Designing a minibinder against PTS family porter, enzyme I

The target was PTS family porter, enzyme I, from Actinomycetes, possibly a single domain of it.

Target sequence: MVVRAPFAARVLPLSGVPDPVFASGVVGPGLALEPSSQARCLTVHSPINGVVTKLKPHAAIVTSTGGASILVHLGIDTVNLRGKGFAALVDEGEIVAAGDPLIHWDLMPARAARLCVYVPLIVISGHETALLHGPDDLPARCTVLDPLFEVAALQ

Starting binder sequence: MSEAEDELLDFIIDGPDEALVRAAEAEVGPVTDAEVEAAVEEMRAGRLPIARQFALVFNLRRRHRRRQ

Structure prediction before any mutation:
């Protein structure tokens, strides 16, 4: 399964995220995305085909038919914004294709609060999964739908 | 996904639920600063029991906030 870029960003290793829960890899393998420092808003697109199994103002989980789940977590500590800057474009339980819009994000509330706007993009299926490609094999930047990494189920 | 795994994801995304942390630590004890590196390795390998996963996530973030 190919996991695709949800928006235009600089690609970073998860270890660079200033939250040790994400950075340590205990949630799962993946990478981080940094929106342009010039971006005021962006649309977050689904990274895979699947079902929106969890939807929060600042995060979404999309689960494929193979059972792999992808977390897109918008910023760090952005739960503290209590939904400011975030607008859902889909409903929880909705079927989506890769590239379908999920969330509109106005980054200005996060920036005004001096919160990190890095976005962990993490595989959290509870399966053992193997990443077939990492950031070292990709350009330092991406745009929506660019392939970022592949997930293989170990069954 | 189990109910406990879903609750852990909510804990991670929405921030701590003190009742869930208290219940986990009452069951299995807290994850201490000395235990963190080993517990991280066990969780990444899928070998850490769910109650210890809650305690680990809480410890990781508590440690991080103390260093800010």
């Amino acid at each position: 399964m190919v996991v695709r870029a949800p928006f235009a960003a600089r690609v970073l290793p998860l270890s660079g995220v200033p939250d040790p829960v994400f950075a340590s890899g205990v949630v799962g393998p993946g990478l981080a995305l940094e929106p342009s420092s010039q971006a005021r808003c962006l649309t977050v697109h689904s990274p895979i085909n699947g079902v929106v199994t969890k939807l929060k103002p600042h995060a979404a989980i999309v689960t494929s038919t193979g059972g792999a789940s992808i977390l897109v977590h918008l910023g760090i500590d952005t739960v503290n914004l209590r939904g400011k800057g975030f607008a859902a474009l889909v409903d929880e339980g909705e079927i989506v294709a890769a590239g379908d819009p999920l969330i509109h994000w106005d980054l200005m509330p996060a920036r005004a609060a001096r919160l990190c706007v890095y976005v962990p993009l993490i595989v959290i299926s509870g399966h053992e999964t193997a990443l077939l490609h990492g950031p070292d094999d990709l350009p330092a930047r991406c745009t929506v739908l660019d392939p970022l990494f592949e997930v293989a189920a170990l069954q | 996904m189990s109910e406990a795994e879903d609750e852990l994801l909510d804990f991670i995304i929405d921030g701590p639920d003190e009742a869930l942390v208290r219940a986990a630590e009452a069951e299995v004890g807290p994850v201490t600063d000395a235990e963190v590196e080993a517990a991280v390795e066990e969780m990444r390998a899928g070998r850490l029991p769910i109650a210890r996963q809650f305690a680990l996530v809480f410890n990781l973030r508590r440690r991080h906030r103390r260093r800010q």

All structures and binding outcomes described here were computed, and none was measured in an experiment.

The first variant made I13L, D14N, R44F and A45I in the starting binder, the initial reference, and was predicted to destabilize the complex greatly. Binder I13 had nestled against target K56, H58, A59 and H73, while binder D14 formed a salt bridge with target K56. No reliable binding arrangement emerged, so reshaping that fit and removing the charge were only possible causes.

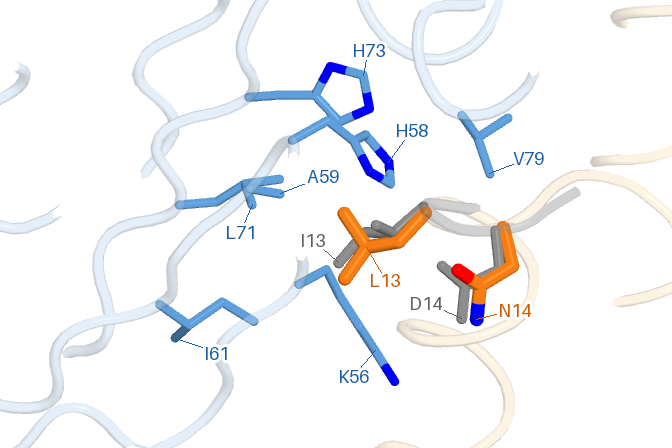
I13L and D14N near target K56, H58, A59 and H73, with old side chains gray, new ones orange and target residues blue. Dashes in these pictures mark polar contacts in a single prediction; the text follows the consensus of the predictions, so the two can differ.

Combining D10Y, I13L, D14M and L60F gave a large predicted destabilization. The binder's D10 had paired with target K54 and K56, and D14 with K56. Neither tyrosine nor methionine supplies a negative charge, which may explain why the model could not place this binder convincingly.

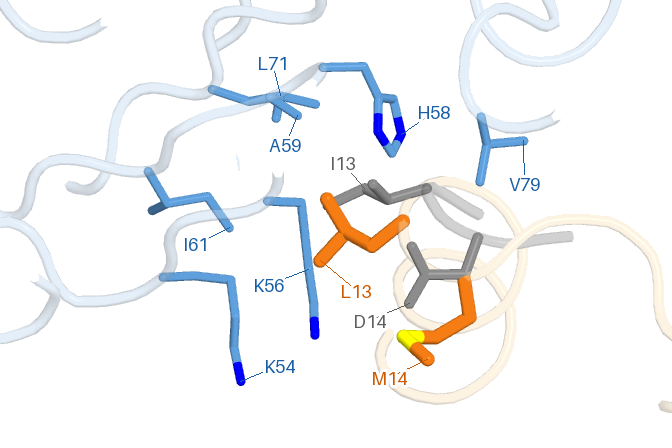
I13L and D14M beside target K54, K56, H58 and A59.

With D10N, L56A, L60F and R61K, the complex was predicted to be far less stable. Binder L60 had rested on target P20 and V21, and binder R61 had formed a salt bridge with target D19. Lysine keeps the charge but has less reach, and phenylalanine adds bulk. With the placement uncertain, neither could be separated from the loss of binder D10.

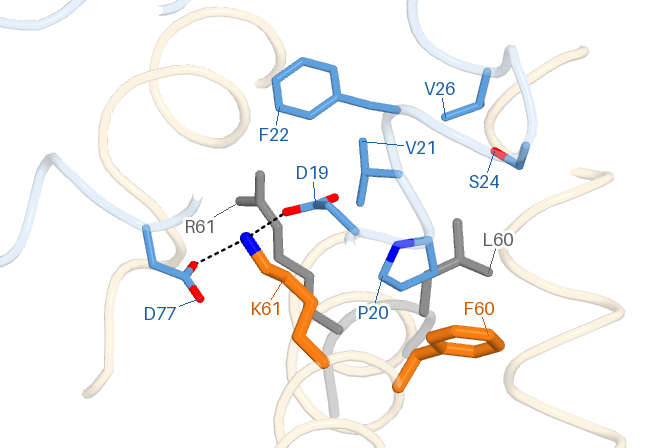
R61K and L60F near target D19, P20 and V21.

A39S, R44K and H64W left predicted stability about unchanged. Binder K44 retained arginine's contact with target G25 and V26 and added a hydrogen bond to the backbone of target S24. The larger ring of binder W64 kept histidine's bond to the target P18 backbone and spread onto D19, I76 and D77. These extra contacts brought no net benefit, and the reference stayed.

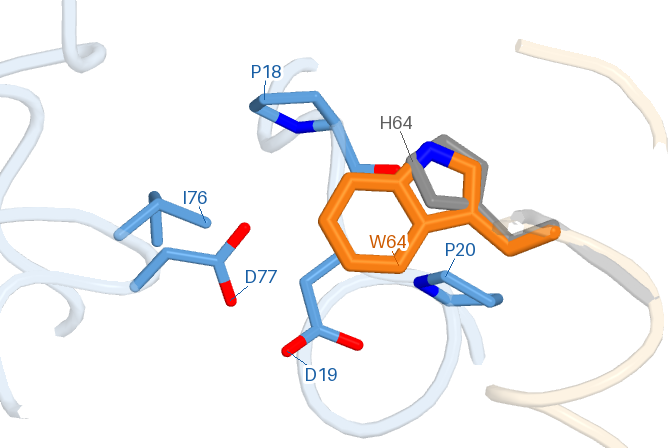
H64W with target P18, D19, P20, I76 and D77.

The edits D6N, D10E, M43K and L56I were predicted to destabilize the complex severely. Binder E10 still paired with target K54 and K56, but position 6 traded its salt bridge to K54 for a hydrogen bond. Binder K43 lay against target G28, whereas methionine had covered V26. A charged side chain probably suited that exposed valine poorly, although contacts shifted elsewhere too.

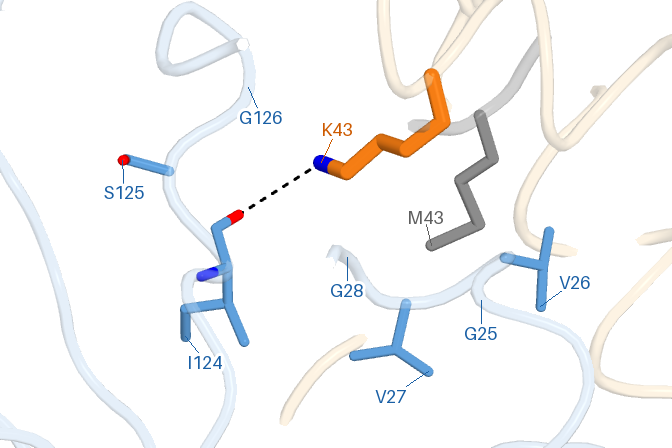
M43K near target V26, V27 and G28, with the old binder superimposed on the new pose.

R44K, A55L and H64W together were predicted to stabilize the complex, and this variant became the reference. Binder K44 again bonded to the target S24 backbone, and W64 lay on target P18 and P20, a natural pairing of aromatic and proline rings. Binder L55 made no consistent target contact. The earlier variant with K44 and W64 had been neutral, so the difference involved adding A55L or omitting A39S, and the contacts did not explain it.

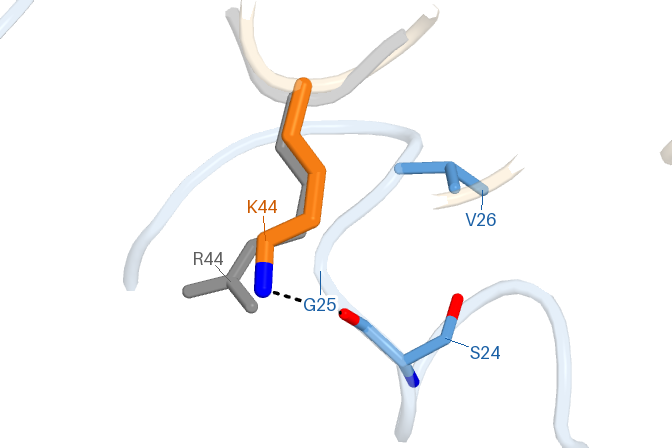
R44K beside target S24, G25 and V26.

Next came M1A, D10W, Q53I and R61I, which sharply lowered predicted stability. No dependable pose was found. Binder positions 1 and 53 had contributed little contact, so the likelier causes were the hydrophobic replacements of D10 and R61, which had paired with the target's lysines and D19, respectively.

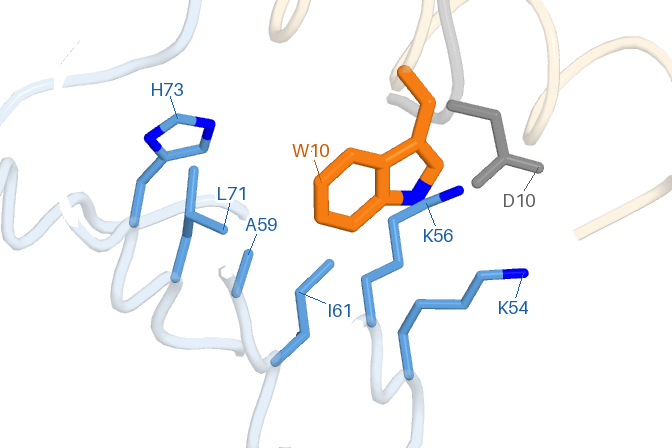
D10W near target K54, K56 and H73.

A variant with D6R, V40I, V57I and W64R was predicted to destabilize the complex. Binder R6 lost aspartate's salt bridge to target K54, as might be expected for like charges, and binder D10 lost its bridge to target K56. Both new isoleucines kept their valines' contacts. Binder R64 gained a salt bridge with target D77, but this was evidently not enough.

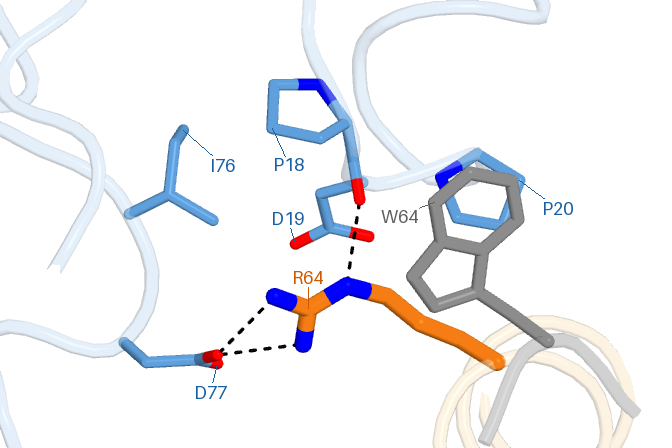
W64R with target P18, P20 and D77.

A large predicted destabilization followed M1I, K44P, A45R and V57F. Binder P44 lost lysine's contacts with target S24, G25 and V26, and proline may also have distorted the third helix. Binder R45 and F57 now reached target V26, but binder V40 left it, and I12 lost contact with target V21.

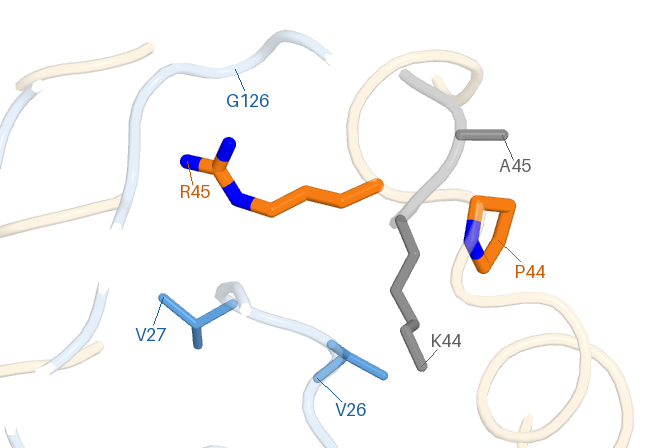
A45R and K44P near target V26 and V27, with the old binder superimposed on the new pose.

V40R, M43I, L60V and R61L were predicted to leave the complex much less stable, and the model found no convincing fit. Binder V40 and M43 had both covered target V26, where arginine would introduce a charge. The other edits shortened the side chain on target P20 and V21 and removed the partner of target D19.

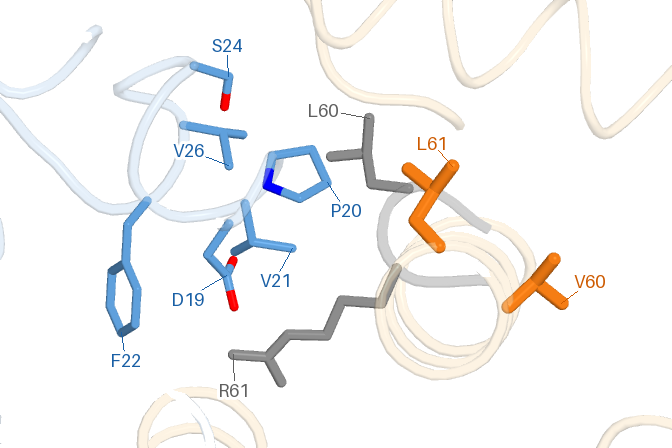
R61L and L60V beside target D19, P20 and V21.

For D6N, L9K, L56A and V57I, the prediction was strong destabilization. Binder N6 again offered target K54 a hydrogen bond in place of a salt bridge. Binder K9 touched target I61 and I124, putting a charged residue on hydrophobic surface that leucine probably suited better. Binder I12 also slipped off target V21.

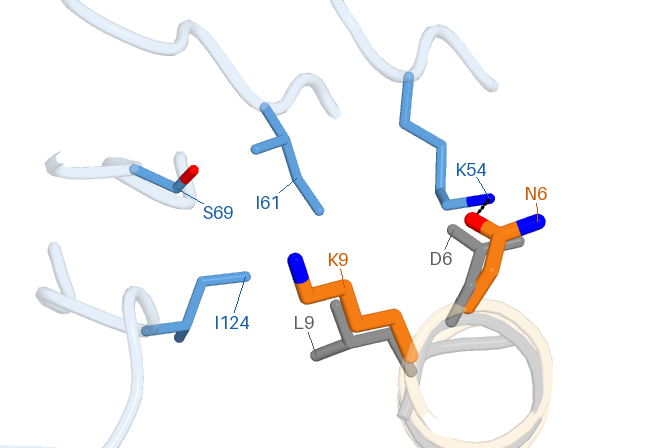
L9K and D6N near target K54, I61 and I124.

Introducing I12F, K44M and V57H was predicted to destabilize the complex heavily. Binder I12 had fitted against target V21, F22 and V27, with binder V57 also on V21. Larger rings may have crowded this patch, and methionine could not supply lysine's hydrogen bond, but no trustworthy pose was available to check.

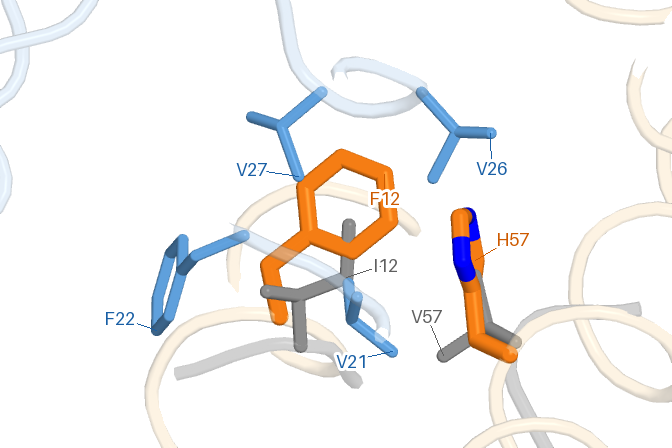
I12F and V57H around target V21, F22 and V27.

Predicted stability fell steeply with D10A, M43F and R61F. Binder F43 stayed on target V26, but A10 lost the bridges to target K54 and K56, and F61 lost the bridge to target D19 and only grazed V21. Binder D6 also separated from target K54. The lost charge pairs were the most plausible explanation.

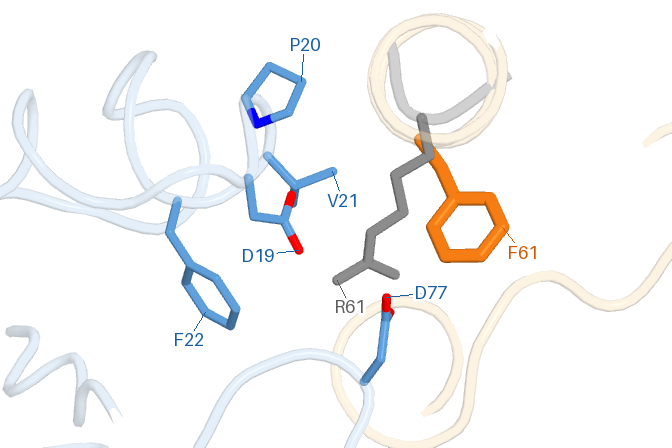
R61F near target D19, V21 and D77.

The set A4E, D17N, L20I and N59Q was predicted to stabilize the complex and was carried forward as the reference. None of these binder positions touched the target consistently, before or after. An effect on the binder's own fold or charge was possible, but the contacts gave no explanation.

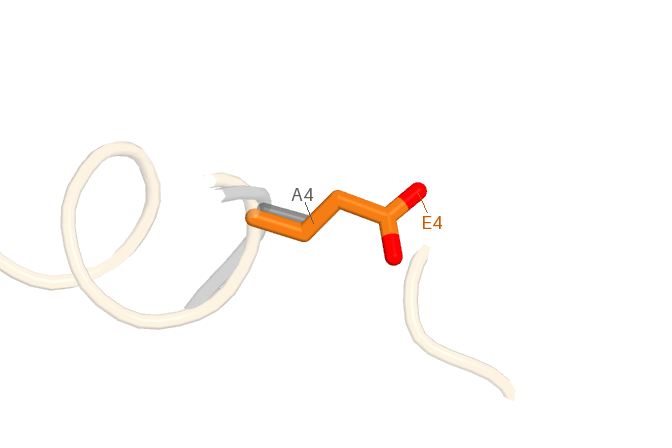
A4E on the binder, with no target residue close enough to be drawn.

D6E, D10E, V57R and L60A produced a major predicted destabilization, with no credible binding arrangement. The glutamates kept the binder's negative charges for target K54 and K56, though on longer side chains. Arginine and alanine would both have reduced its hydrophobic cover of target V21.

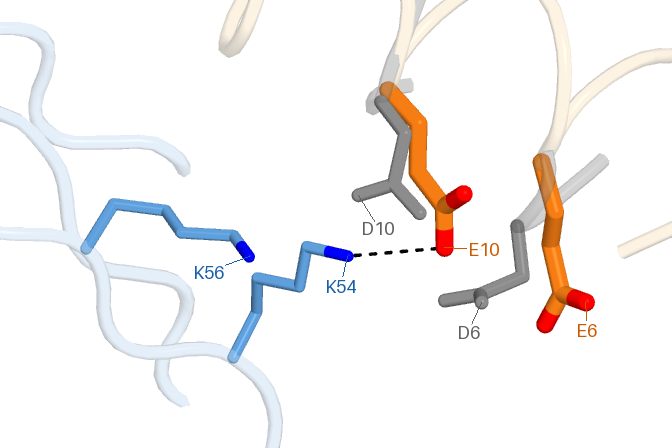
D10E and D6E beside target K54 and K56.

With P16D, F58R and W64R, the complex was predicted to be destabilized. Binder R64 again paired with target D77 and bonded to the P18 backbone, but lost tryptophan's packing on P18. Binder K44 lost its bond to target S24. Positions 16 and 58 made no regular target contact, though their new charges could have disturbed the binder's fold.

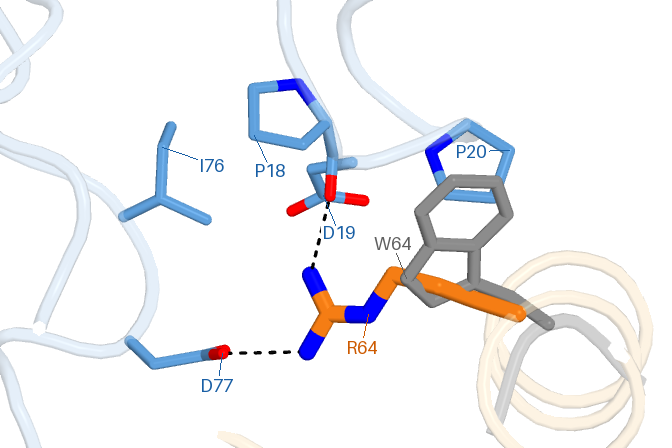
W64R near target P18, P20 and D77.

The edits I13E, M43T and V57I were predicted to destabilize the complex greatly, and the binder's placement became unreliable. Although target K56 lay nearby, glutamate at binder position 13 probably could not replace isoleucine's nonpolar fit against target H58, A59 and H73. Threonine also offered target V26 less hydrophobic surface than methionine had.

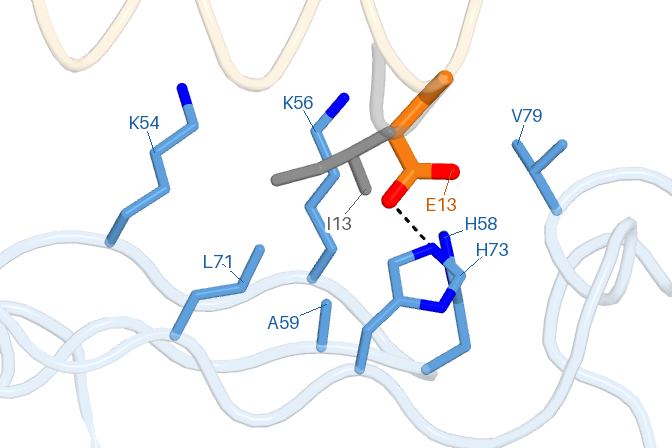
I13E among target K56, H58, A59 and H73.

The best design carried A4E, D17N, L20I, R44K, A55L, N59Q and H64W. It had a confidently modelled interface and was predicted to form a far more stable complex than the starting binder.

Final binder sequence: MSEEEDELLDFIIDGPNEAIVRAAEAEVGPVTDAEVEAAVEEMKAGRLPIARQFLLVFQLRRRWRRRQ

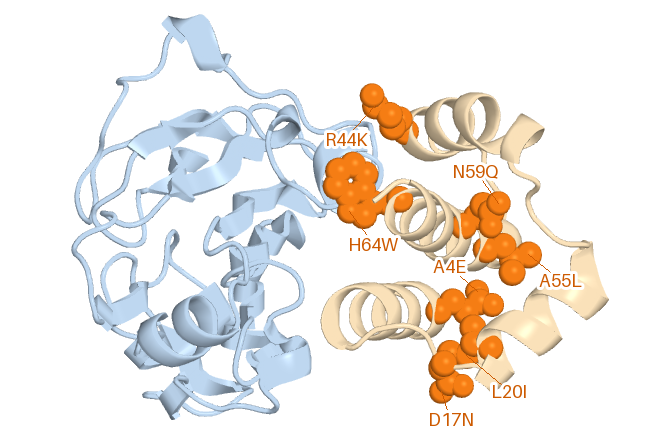
The final complex, with the target pale blue, the binder pale orange and side chains that differ from the start shown as orange spheres.

Because edits always came in groups, the preferences at single positions remain inferences. On the binder's first helix, the predictions favored aspartates at 6, 10 and 14 facing target K54 and K56. They also favored aliphatic side chains alongside: L9 on target I61 and I124, I12 on target V21, F22 and V27, and I13 against target K56, H58, A59 and H73.

On the third helix, the favored arrangement had binder V40 and M43 covering target V26, with K44 bonding to the target S24 backbone. On the fourth, binder V57 and L60 covered target V21, R61 paired with target D19, and W64 rested on target P18 and P20, although tryptophan was not shown to beat histidine by itself.

The predictions argued against removing the charge pairs, placing charges on the hydrophobic patches or putting proline at binder position 44. Every variant that altered binder D6, D10, I13, M43, V57, L60 or R61 was predicted to be less stable, even with conservative replacements. Both predicted gains preserved that core and included edits away from the interface.